Designing an antibody Fv against a DUF2325 domain-containing protein

The target was a DUF2325 domain-containing protein from Siminovitchia terrae, and the sequence shown may be one domain of it: MRSLLIVGADHLGIIPEKLSSLGFDEVLHINGRKAKMVKMSIPENTSYILVLTDYVNHNLSTMIKQRAKKQAIPIFYAKRSWCSIFKALKNIL

The starting binder was an antibody Fv, with heavy-chain residues marked H:, light-chain residues marked L:, and each chain numbered sequentially: VH: EVKLVESGGGLVKPGGSLKLSCAASGFTVSSYEMSWVRQTADKRLEWVASIRDDGRTFYSGSVKGRFTISRDIARNILYLQMSSLRSEDTAMYYCARISNSLSAFDYWGQGTLVTVSA VL: DVVVTQTPLSLPVSLGDQASISCRSSQSPEIKVTYKNREWYLQKPGQSPKLLIYKTSNRFSGVPDRFSGSGSGTDFTLKISRVEAEDLGVYYCFQFAHGLGTFGGGTKLEIK

This is the structural model for those sequences.
């Protein structure tokens, strides 16, 4: 079972639909602009984290990176574009 | 010709330990995500643990810290090491395979019964 | 944590009836689910569970076309257009949610 957590942006457009064809059982999204999200925990058993660097609060990005390291969850970085996302994730596909 | 055969179930006292085995044939266990799923007497199904083809392991909250999923690739066997057993762990334990293309449990064993009783 | 509620718990039918089984998952307001794989399993008496539906609406190999799956948001449904005797047993929904696999509580499909 593979769960992808996307952190960043308000809206993902067609990105979740494109990701679903790549073998993820679940794609989760945390809005990158809401300050309250800095306090939330990463869902347990999250398989991978993708941070959308061009649409994310700096404090949230820093917190997610720290928590991903503590939980040993692979973390990837991309811009909110399909080309950037696919390039970032290609080695786990 | 895919087959999964569980073994190692039995009666054990609370606080005890037990190791379950699942012998796989017709496929290579390391090429698939493998899972343990248990069924209690009331017929509820619970996902217990998974090990992915890359070796990463995942556990339900109810068993994390007490159970360990592992595999012996050379013998093509999946294991579940259970420790600190409780009465609520009493169940039929199934070994199940996740299809890579379907992302679903496509083959299940017959199950092995674990009873935790004083 | 994610809760999956399956209804009904018991579904008595006559042969040839349509049957419908529903599952509903809880959702966190902070973490949106943008995609979720949803599955249905049938367990006949004395047997292990068997896959019926994967990825919400796809029938597994050998599953008759009288079975159909659908889902929208937090809700997903299995329908049997004309129940046959071989369809009797316990049906379970499944989803992988917030990093955890979660089964519904089951629905016993039985002759009334």
């Amino acid at each position: 079972m593979r769960s992808l957590l996307i952190v960043g942006a308000d809206h993902l457009g067609i990105i979740p639909e494109k990701l679903s064809s790549l073998g993820f059982d679940e794609v989760l999204h945390i809005n990158g602009r809401k300050a309250k999200m800095v306090k939330m925990s990463i869902p347990e058993n999250t398989s991978y984290i993708l941070v959308l660097t061009d649409y994310v609060n700096h404090n949230l990005s820093t917190m997610i990176k720290q928590r991903a390291k503590k939980q040993a969850i692979p973390i990837f970085y991309a811009k909110r574009s399909w080309c950037s996302i696919f390039k970032a994730l290609k080695n786990i596909l | 010709e895919v087959k999964l055969v569980e073994s190692g179930g039995g009666l054990v006292k609370p606080g005890g330990s037990l190791k379950l085995s699942c012998a796989a044939s017709g496929f290579t266990v390391s090429s698939y995500e493998m899972s343990w799923v248990r069924q209690t007497a009331d017929k509820r199904l619970e996902w217990v643990a998974s090990i992915r083809d890359d070796g990463r392991t995942f556990y339900s909250g109810s068993v994390k810290g007490r159970f360990t999923i592992s595999r012996d690739i050379a013998r093509n066997i999946l294991y579940l090491q259970m420790s600190s057993l409780r009465s609520e762990d009493t169940a039929m334990y199934y070994c199940a395979r996740i299809s890579n293309s379907l992302s679903a449990f496509d083959y299940w064993g017959q199950g092995t019964l674990v009873t935790v009783s004083a | 944590d994610v809760v999956v509620t399956q209804t009904p718990l018991s579904l008595p039918v006559s042969l040839g009836d349509q049957a419908s089984i529903s599952c509903r998952s809880s959702q966190s307001p902070e973490i949106k689910v943008t995609y979720k794989n949803r599955e249905w399993y049938l367990q006949k008496p004395g047997q292990s569970p068997k896959l019926l539906i994967y990825k919400t609406s796809n029938r597994f190999s050998g599953v008759p076309d009288r079975f159909s799956g659908s889902g929208s948001g937090t809700d997903f449904t299995l329908k049997i257009s004309r129940v046959e005797a071989e369809d009797l047993g316990v049906y379970y929904c499944f989803q992988f949610a917030h990093g955890l696999g979660t089964f519904g509580g089951g629905t016993k499909l039985e002759i009334k």

Every structure and every effect described here was computed by a model, and none has been tested at the bench.

The first mutant took the starting design as its reference and carried three replacements, H:E33M, H:R52E and L:K36N. Carrying them, the binder was predicted to form a far weaker interaction with the target than the reference did. In the reference, H:E33 in CDR-H1 hydrogen-bonded to the backbone of target M1. H:R52 in CDR-H2 packed against target R2 and Y48 and hydrogen-bonded to Y48, while L:K36 in CDR-L1 formed a salt bridge with target E26. Asparagine has no charge with which to keep that salt bridge. But the model gave no trustworthy placement for the mutant, so the blame could not be divided among the three. The starting design stayed the reference.

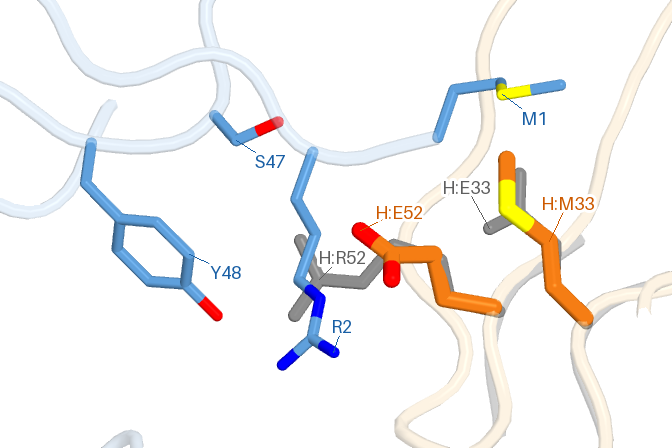
Close-up of H:R52E and H:E33M, with the variant laid onto the earlier pose; old side chains are gray, new ones orange, and target residues M1, R2, S47 and Y48 blue. Dashes in these pictures mark polar contacts in a single prediction; the text goes by what most predictions agree on, which may be fewer bonds.

The second mutant combined H:E33Y, L:N37F and L:F96S. Introduced together, they gave a predicted affinity that was compromised. L:F96, in CDR-L3, had packed on target M1, R2, S3 and D25, and the serine kept no lasting contact. L:N37, in CDR-L1, had hydrogen-bonded to target D25 through both backbone and side chain; phenylalanine only packed there and on M1. H:Y33 made little contact with M1. The binder also shifted on the target, and H:R56 and H:Y59 lost hydrogen bonds. A small serine probably could not replace the buried surface of a phenylalanine, though the three changes were not separated. The reference was unchanged.

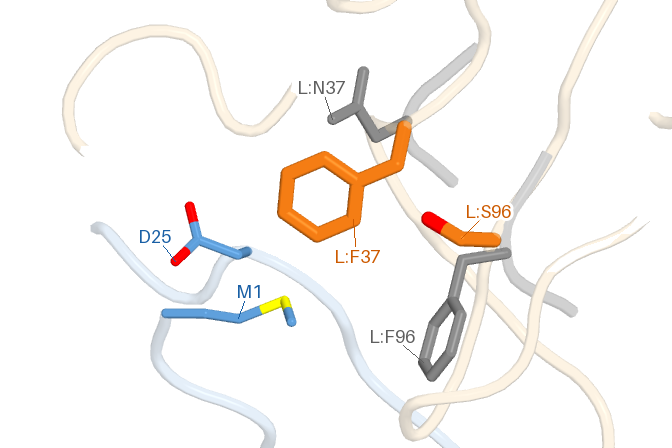
Close-up of L:F96S and L:N37F, with the old binder laid onto the new pose, near target M1 and D25.

The third mutant had a single replacement, L:H98Y in CDR-L3. With it introduced, the predicted affinity of the binder for the target rose. The backbone of residue 98 hydrogen-bonded to target E26 before and after. What was new was the side chain, which now packed on target L28 and P43. The likely reason is that tyrosine offers a larger aromatic surface to these two nonpolar residues. L:Y98 was carried forward in the new reference.

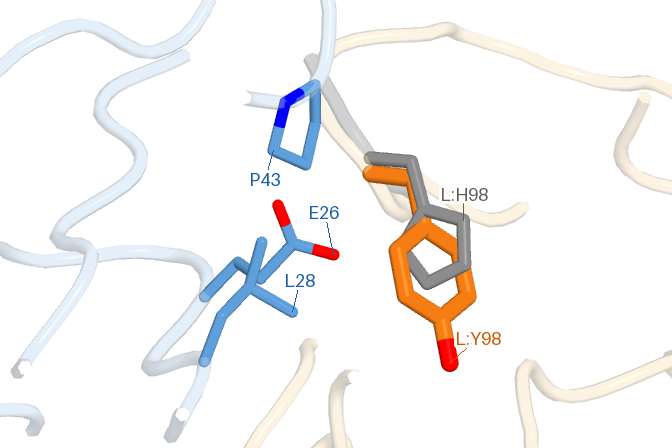
Close-up of L:H98Y near target E26, L28 and P43.

Next, H:S103N and L:K32N were evaluated together. This binder was predicted to bind more weakly than the reference. H:S103, in CDR-H3, had hydrogen-bonded to target D25; the asparagine packed on D25 and hydrogen-bonded to the backbone of G23 instead. L:N32, in CDR-L1, kept the backbone-to-backbone hydrogen bond with target H29 that L:K32 had made. These contacts don't clearly explain the loss, and neither replacement was kept.

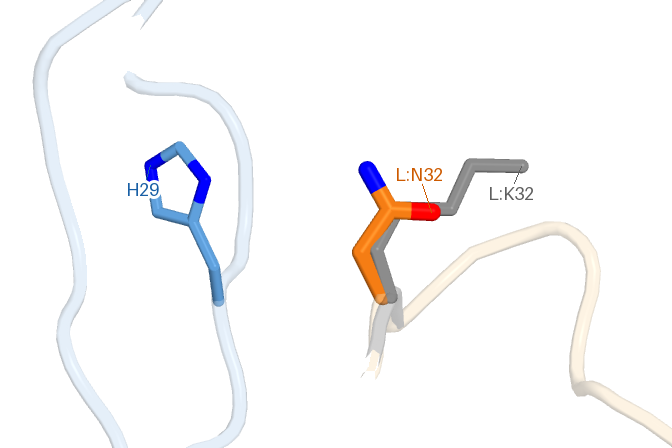
Close-up of L:K32N near target H29.

The next mutant carried L:K32F, L:F94L and L:F96L. Put simply, the three were predicted to make the binder stick to the target about as well as before. L:F32 kept the backbone pairing with H29, and L:L94 still packed on M1. L:L96 packed on M1, R2, S3, D25 and E26, so a nonpolar side chain of fair size seemed able to cover this patch without being aromatic. Elsewhere, L:K36 regained its salt bridge with E26, while L:N37 lost its side-chain hydrogen bond to D25. The reference stayed as it was.

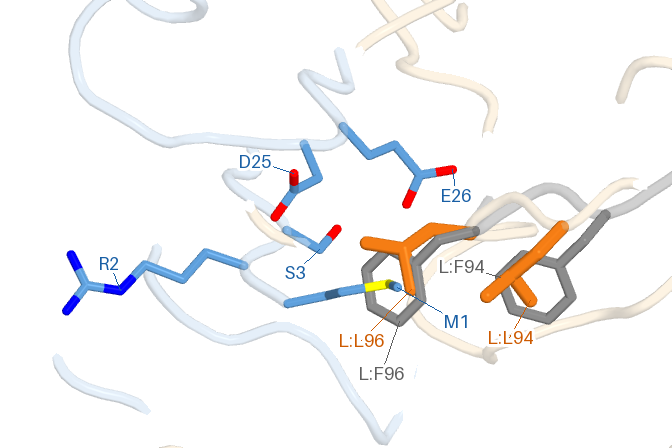
Close-up of L:F96L and L:F94L near target M1, R2, S3, D25 and E26.

Position 98 came up again with L:Y98D alone. Carrying it, the binder was predicted to form a far weaker interaction with the target than the reference did. The backbone hydrogen bond to E26 survived, as did packing on P43, but contact with L28 was gone. A short, charged aspartate is a poor partner for leucine, and it probably also suffered from sitting near the like-charged E26. L:Y98 remained in the reference.

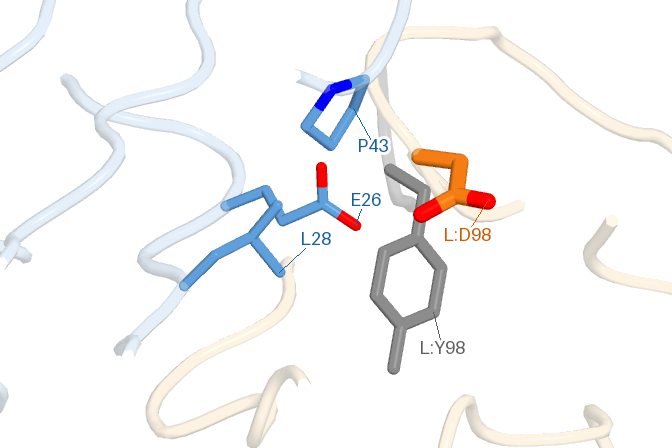
Close-up of L:Y98D near target E26, L28 and P43.

The following mutant paired H:F58Y with L:E30D. Introduced into the binder, they gave a predicted affinity that was improved. H:F58, in CDR-H2, had packed on target N45. Tyrosine kept that packing, and its side chain added a hydrogen bond to the backbone of M1, which phenylalanine has no polar group to make. L:D30, in CDR-L1, packed on target M37 and M40 just as the glutamate had. The new bond is a plausible reason for the gain, but the pair was not split. Both replacements were carried forward.

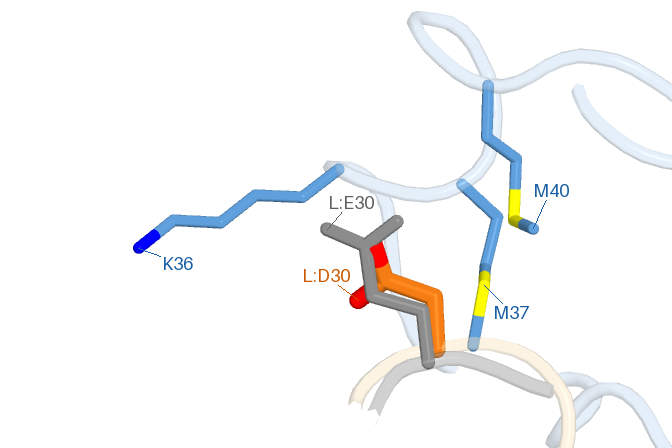
Close-up of L:E30D near target K36, M37 and M40.

Then came L:Y35M, L:F96Y and L:G99S. With all three introduced, the predicted affinity of the binder for the target rose. L:Y35 had packed on target S20, D25 and V27 and paired with the V27 backbone; methionine was modelled against E26 instead. L:Y96 kept its packing on M1, D25 and E26. L:S99 kept the backbone hydrogen bonds of glycine to E26 and N45, and its side chain added packing on N45 and a hydrogen bond to that residue's backbone. Nearby, L:D30 formed a salt bridge with target K36. The serine's added polar contact may have helped, but credit belongs to the set. All three joined the reference.

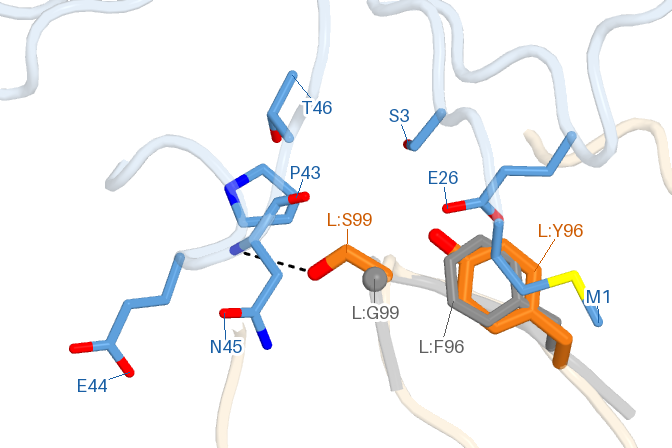
Close-up of L:F96Y and L:G99S near target M1, S3, E26, P43, E44, N45 and T46.

The next mutant held three larger aromatics, L:V33W, L:Y98W and L:L100F. When it was evaluated, the binder was predicted to bind far more weakly than the reference. L:V33 had packed on target L28, L:Y98 had packed there too while its backbone bonded to E26, and L:L100 had only brushed N45. The model could not place the mutant with confidence. The added bulk may have been too much for the site, but which residue was at fault is unknown. The reference was retained.

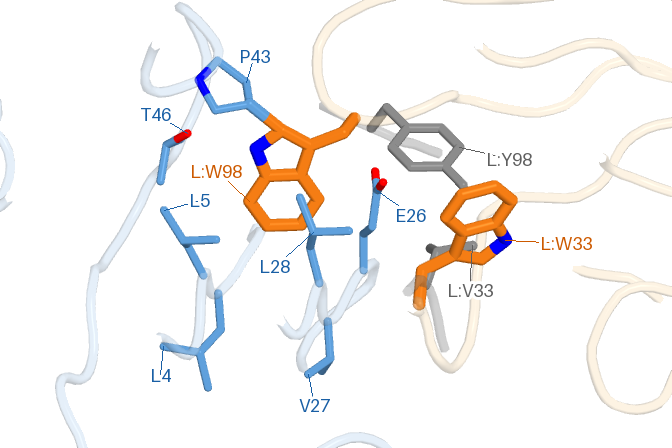
Close-up of L:Y98W and L:V33W near target L4, L5, E26, V27, L28, P43 and T46.

H:L102R and L:K32Y were tried next. Put simply, they were predicted to make the binder stick to the target far less tightly. H:102, in CDR-H3, had no lasting target contact with either residue, and L:Y32 kept the backbone pairing with H29. The visible losses were nearby: L:D30 gave up its salt bridge with target K36, and L:K36 its hydrogen bond to the backbone of S20. Losing a charge pair may have contributed, but these changes hardly account for so large a drop. Neither replacement was kept.

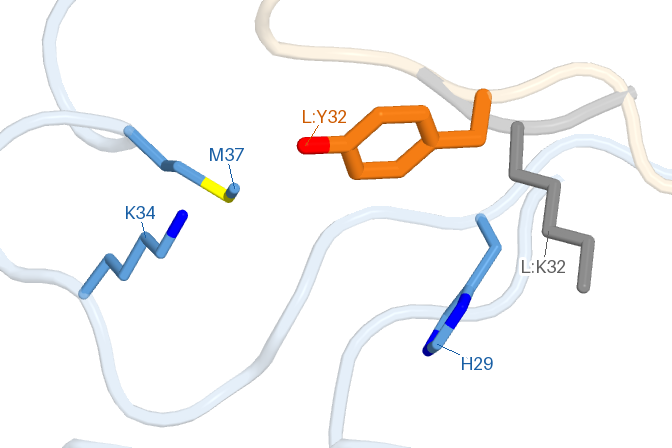
Close-up of L:K32Y near target H29, K34 and M37.

The next mutant had one replacement, L:S99R. Carrying it, the binder was predicted to form a far weaker interaction with the target than the reference did. Yet the arginine made more contacts of its own, packing on L28, P43, E44, N45 and T46 and hydrogen-bonding to the backbone of E44. Meanwhile H:Y58 lost its hydrogen bond to M1, L:D30 its packing on M40, and L:I31 its packing on P43. The long side chain probably disturbed its neighbours more than it repaid. L:S99 stayed.

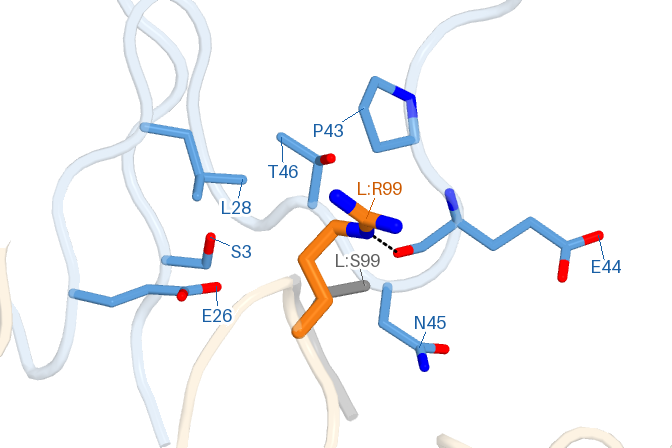
Close-up of L:S99R near target S3, E26, L28, P43, E44, N45 and T46.

H:L102R returned, this time with L:K36S and L:Y96W. Introduced together, they gave a predicted affinity that was improved. H:R102 again had no steady contact. L:S36 barely met D25 and E26, where the lysine had bonded to the backbone of S20. L:W96 packed on M1 alone, no longer on D25 or E26. L:D30 now formed a salt bridge with target K34, and L:T34 hydrogen-bonded to the backbone of V27. Some heavy-chain contacts with M1 were lost, so the contacts explain the gain only in part. All three replacements were carried forward.

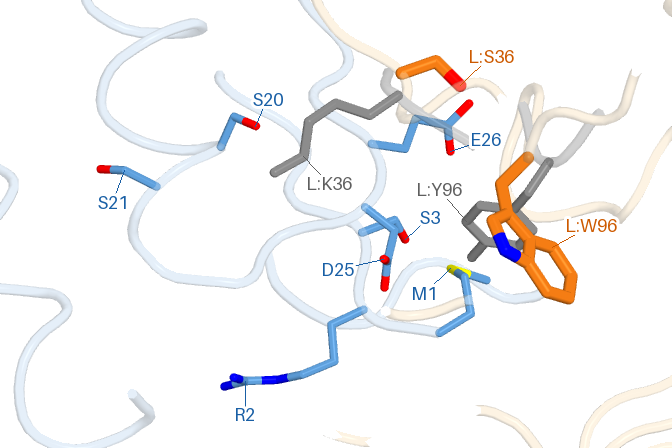
Close-up of L:Y96W and L:K36S near target M1, R2, S3, S20, S21, D25 and E26.

The next set was H:R56N, H:Y59N and L:A97R. With these introduced, the predicted affinity of the binder for the target held about steady. H:R56 had hydrogen-bonded to the backbone of T46, and the shorter asparagine made no lasting contact. H:N59 kept the backbone hydrogen bond to N45, which does not depend on the side chain. L:R97, like the alanine, only grazed E26. The reference did not change.

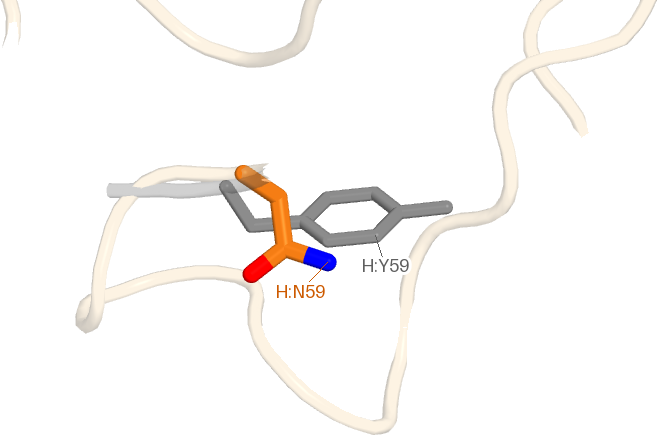
Close-up of H:Y59N, with no target residue near enough to be drawn.

L:T34V and L:S99N were then evaluated. This binder was predicted to bind about as strongly as the reference. L:V34 lost the side-chain hydrogen bond to the V27 backbone but kept the backbone pairing and packed on P16, V27 and H29. L:N99 bonded to S3, T46 and the backbone of E44, while losing the backbone bond to N45. Polar contacts were both lost and gained, which may be why little changed. The reference stood.

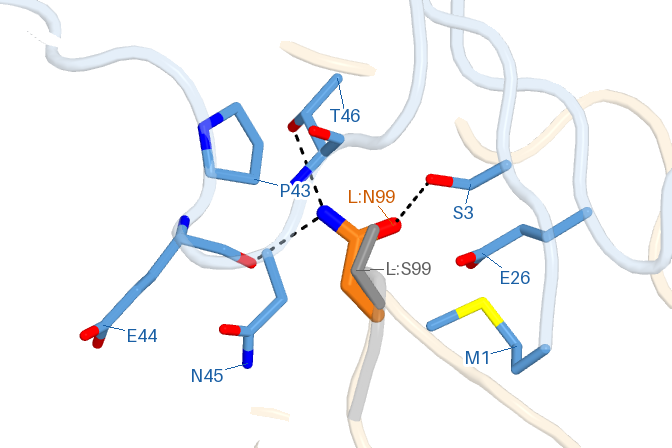
Close-up of L:S99N near target M1, S3, E26, P43, E44, N45 and T46.

The next mutant carried L:P29T and L:N37H. Put simply, they were predicted to make the binder stick to the target about as well as before. L:T29 gained a backbone hydrogen bond to target K34. L:H37 kept both kinds of hydrogen bond to D25 and added one to S20. Histidine is also polar, which may be why it could stand in for asparagine. Neither replacement was adopted.

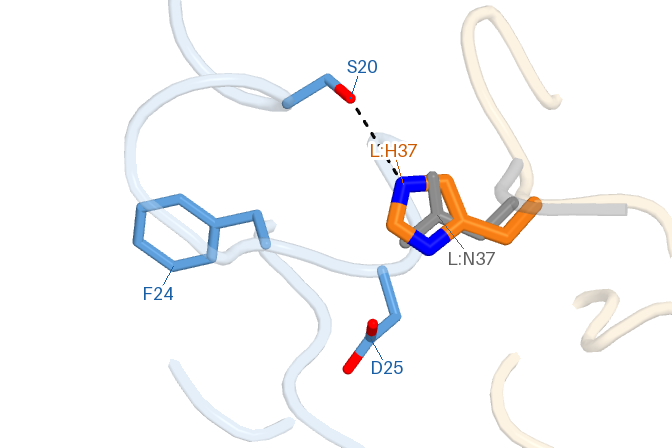
Close-up of L:N37H near target S20, F24 and D25.

That left the reference from the H:L102R, L:K36S and L:Y96W mutant as the best design, with a predicted affinity far better than the start: VH: EVKLVESGGGLVKPGGSLKLSCAASGFTVSSYEMSWVRQTADKRLEWVASIRDDGRTYYSGSVKGRFTISRDIARNILYLQMSSLRSEDTAMYYCARISNSRSAFDYWGQGTLVTVSA VL: DVVVTQTPLSLPVSLGDQASISCRSSQSPDIKVTMSNREWYLQKPGQSPKLLIYKTSNRFSGVPDRFSGSGSGTDFTLKISRVEAEDLGVYYCFQWAYSLGTFGGGTKLEIK

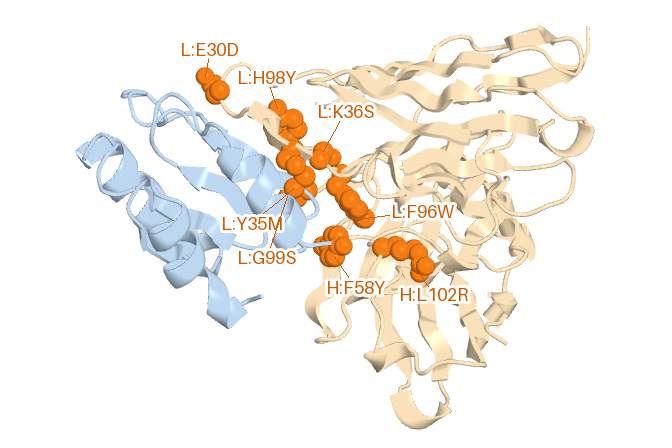
The whole final complex, with the target pale blue, the binder pale orange, and side chains that differ from the start as orange spheres.

So what does this target want from a binder? The predictions favor a light chain that does most of the work. In CDR-L1, the backbones of L:K32, L:T34, L:M35 and L:N37 bond to target H29, V27 and D25, while L:I31 and L:V33 supply nonpolar packing around L28. No replacement tried at L:32 came with a gain. Position L:37 seems to suit a polar residue, and an acid at L:30 can reach target lysines.

The clearest lessons come from single replacements. L:98 favors tyrosine over histidine, and aspartate should be avoided. L:99 favors a small polar residue, and arginine should be avoided. At L:96, the predictions favor a sizeable nonpolar or aromatic side chain facing M1; serine appeared only in a weaker set. On the heavy chain, tyrosine at H:58 looks useful beside M1 and N45, though it arrived with L:E30D. H:K64 paired with E44 throughout the final interface, but was never varied. H:E33 and H:R52 are best left alone until their replacements are tried singly.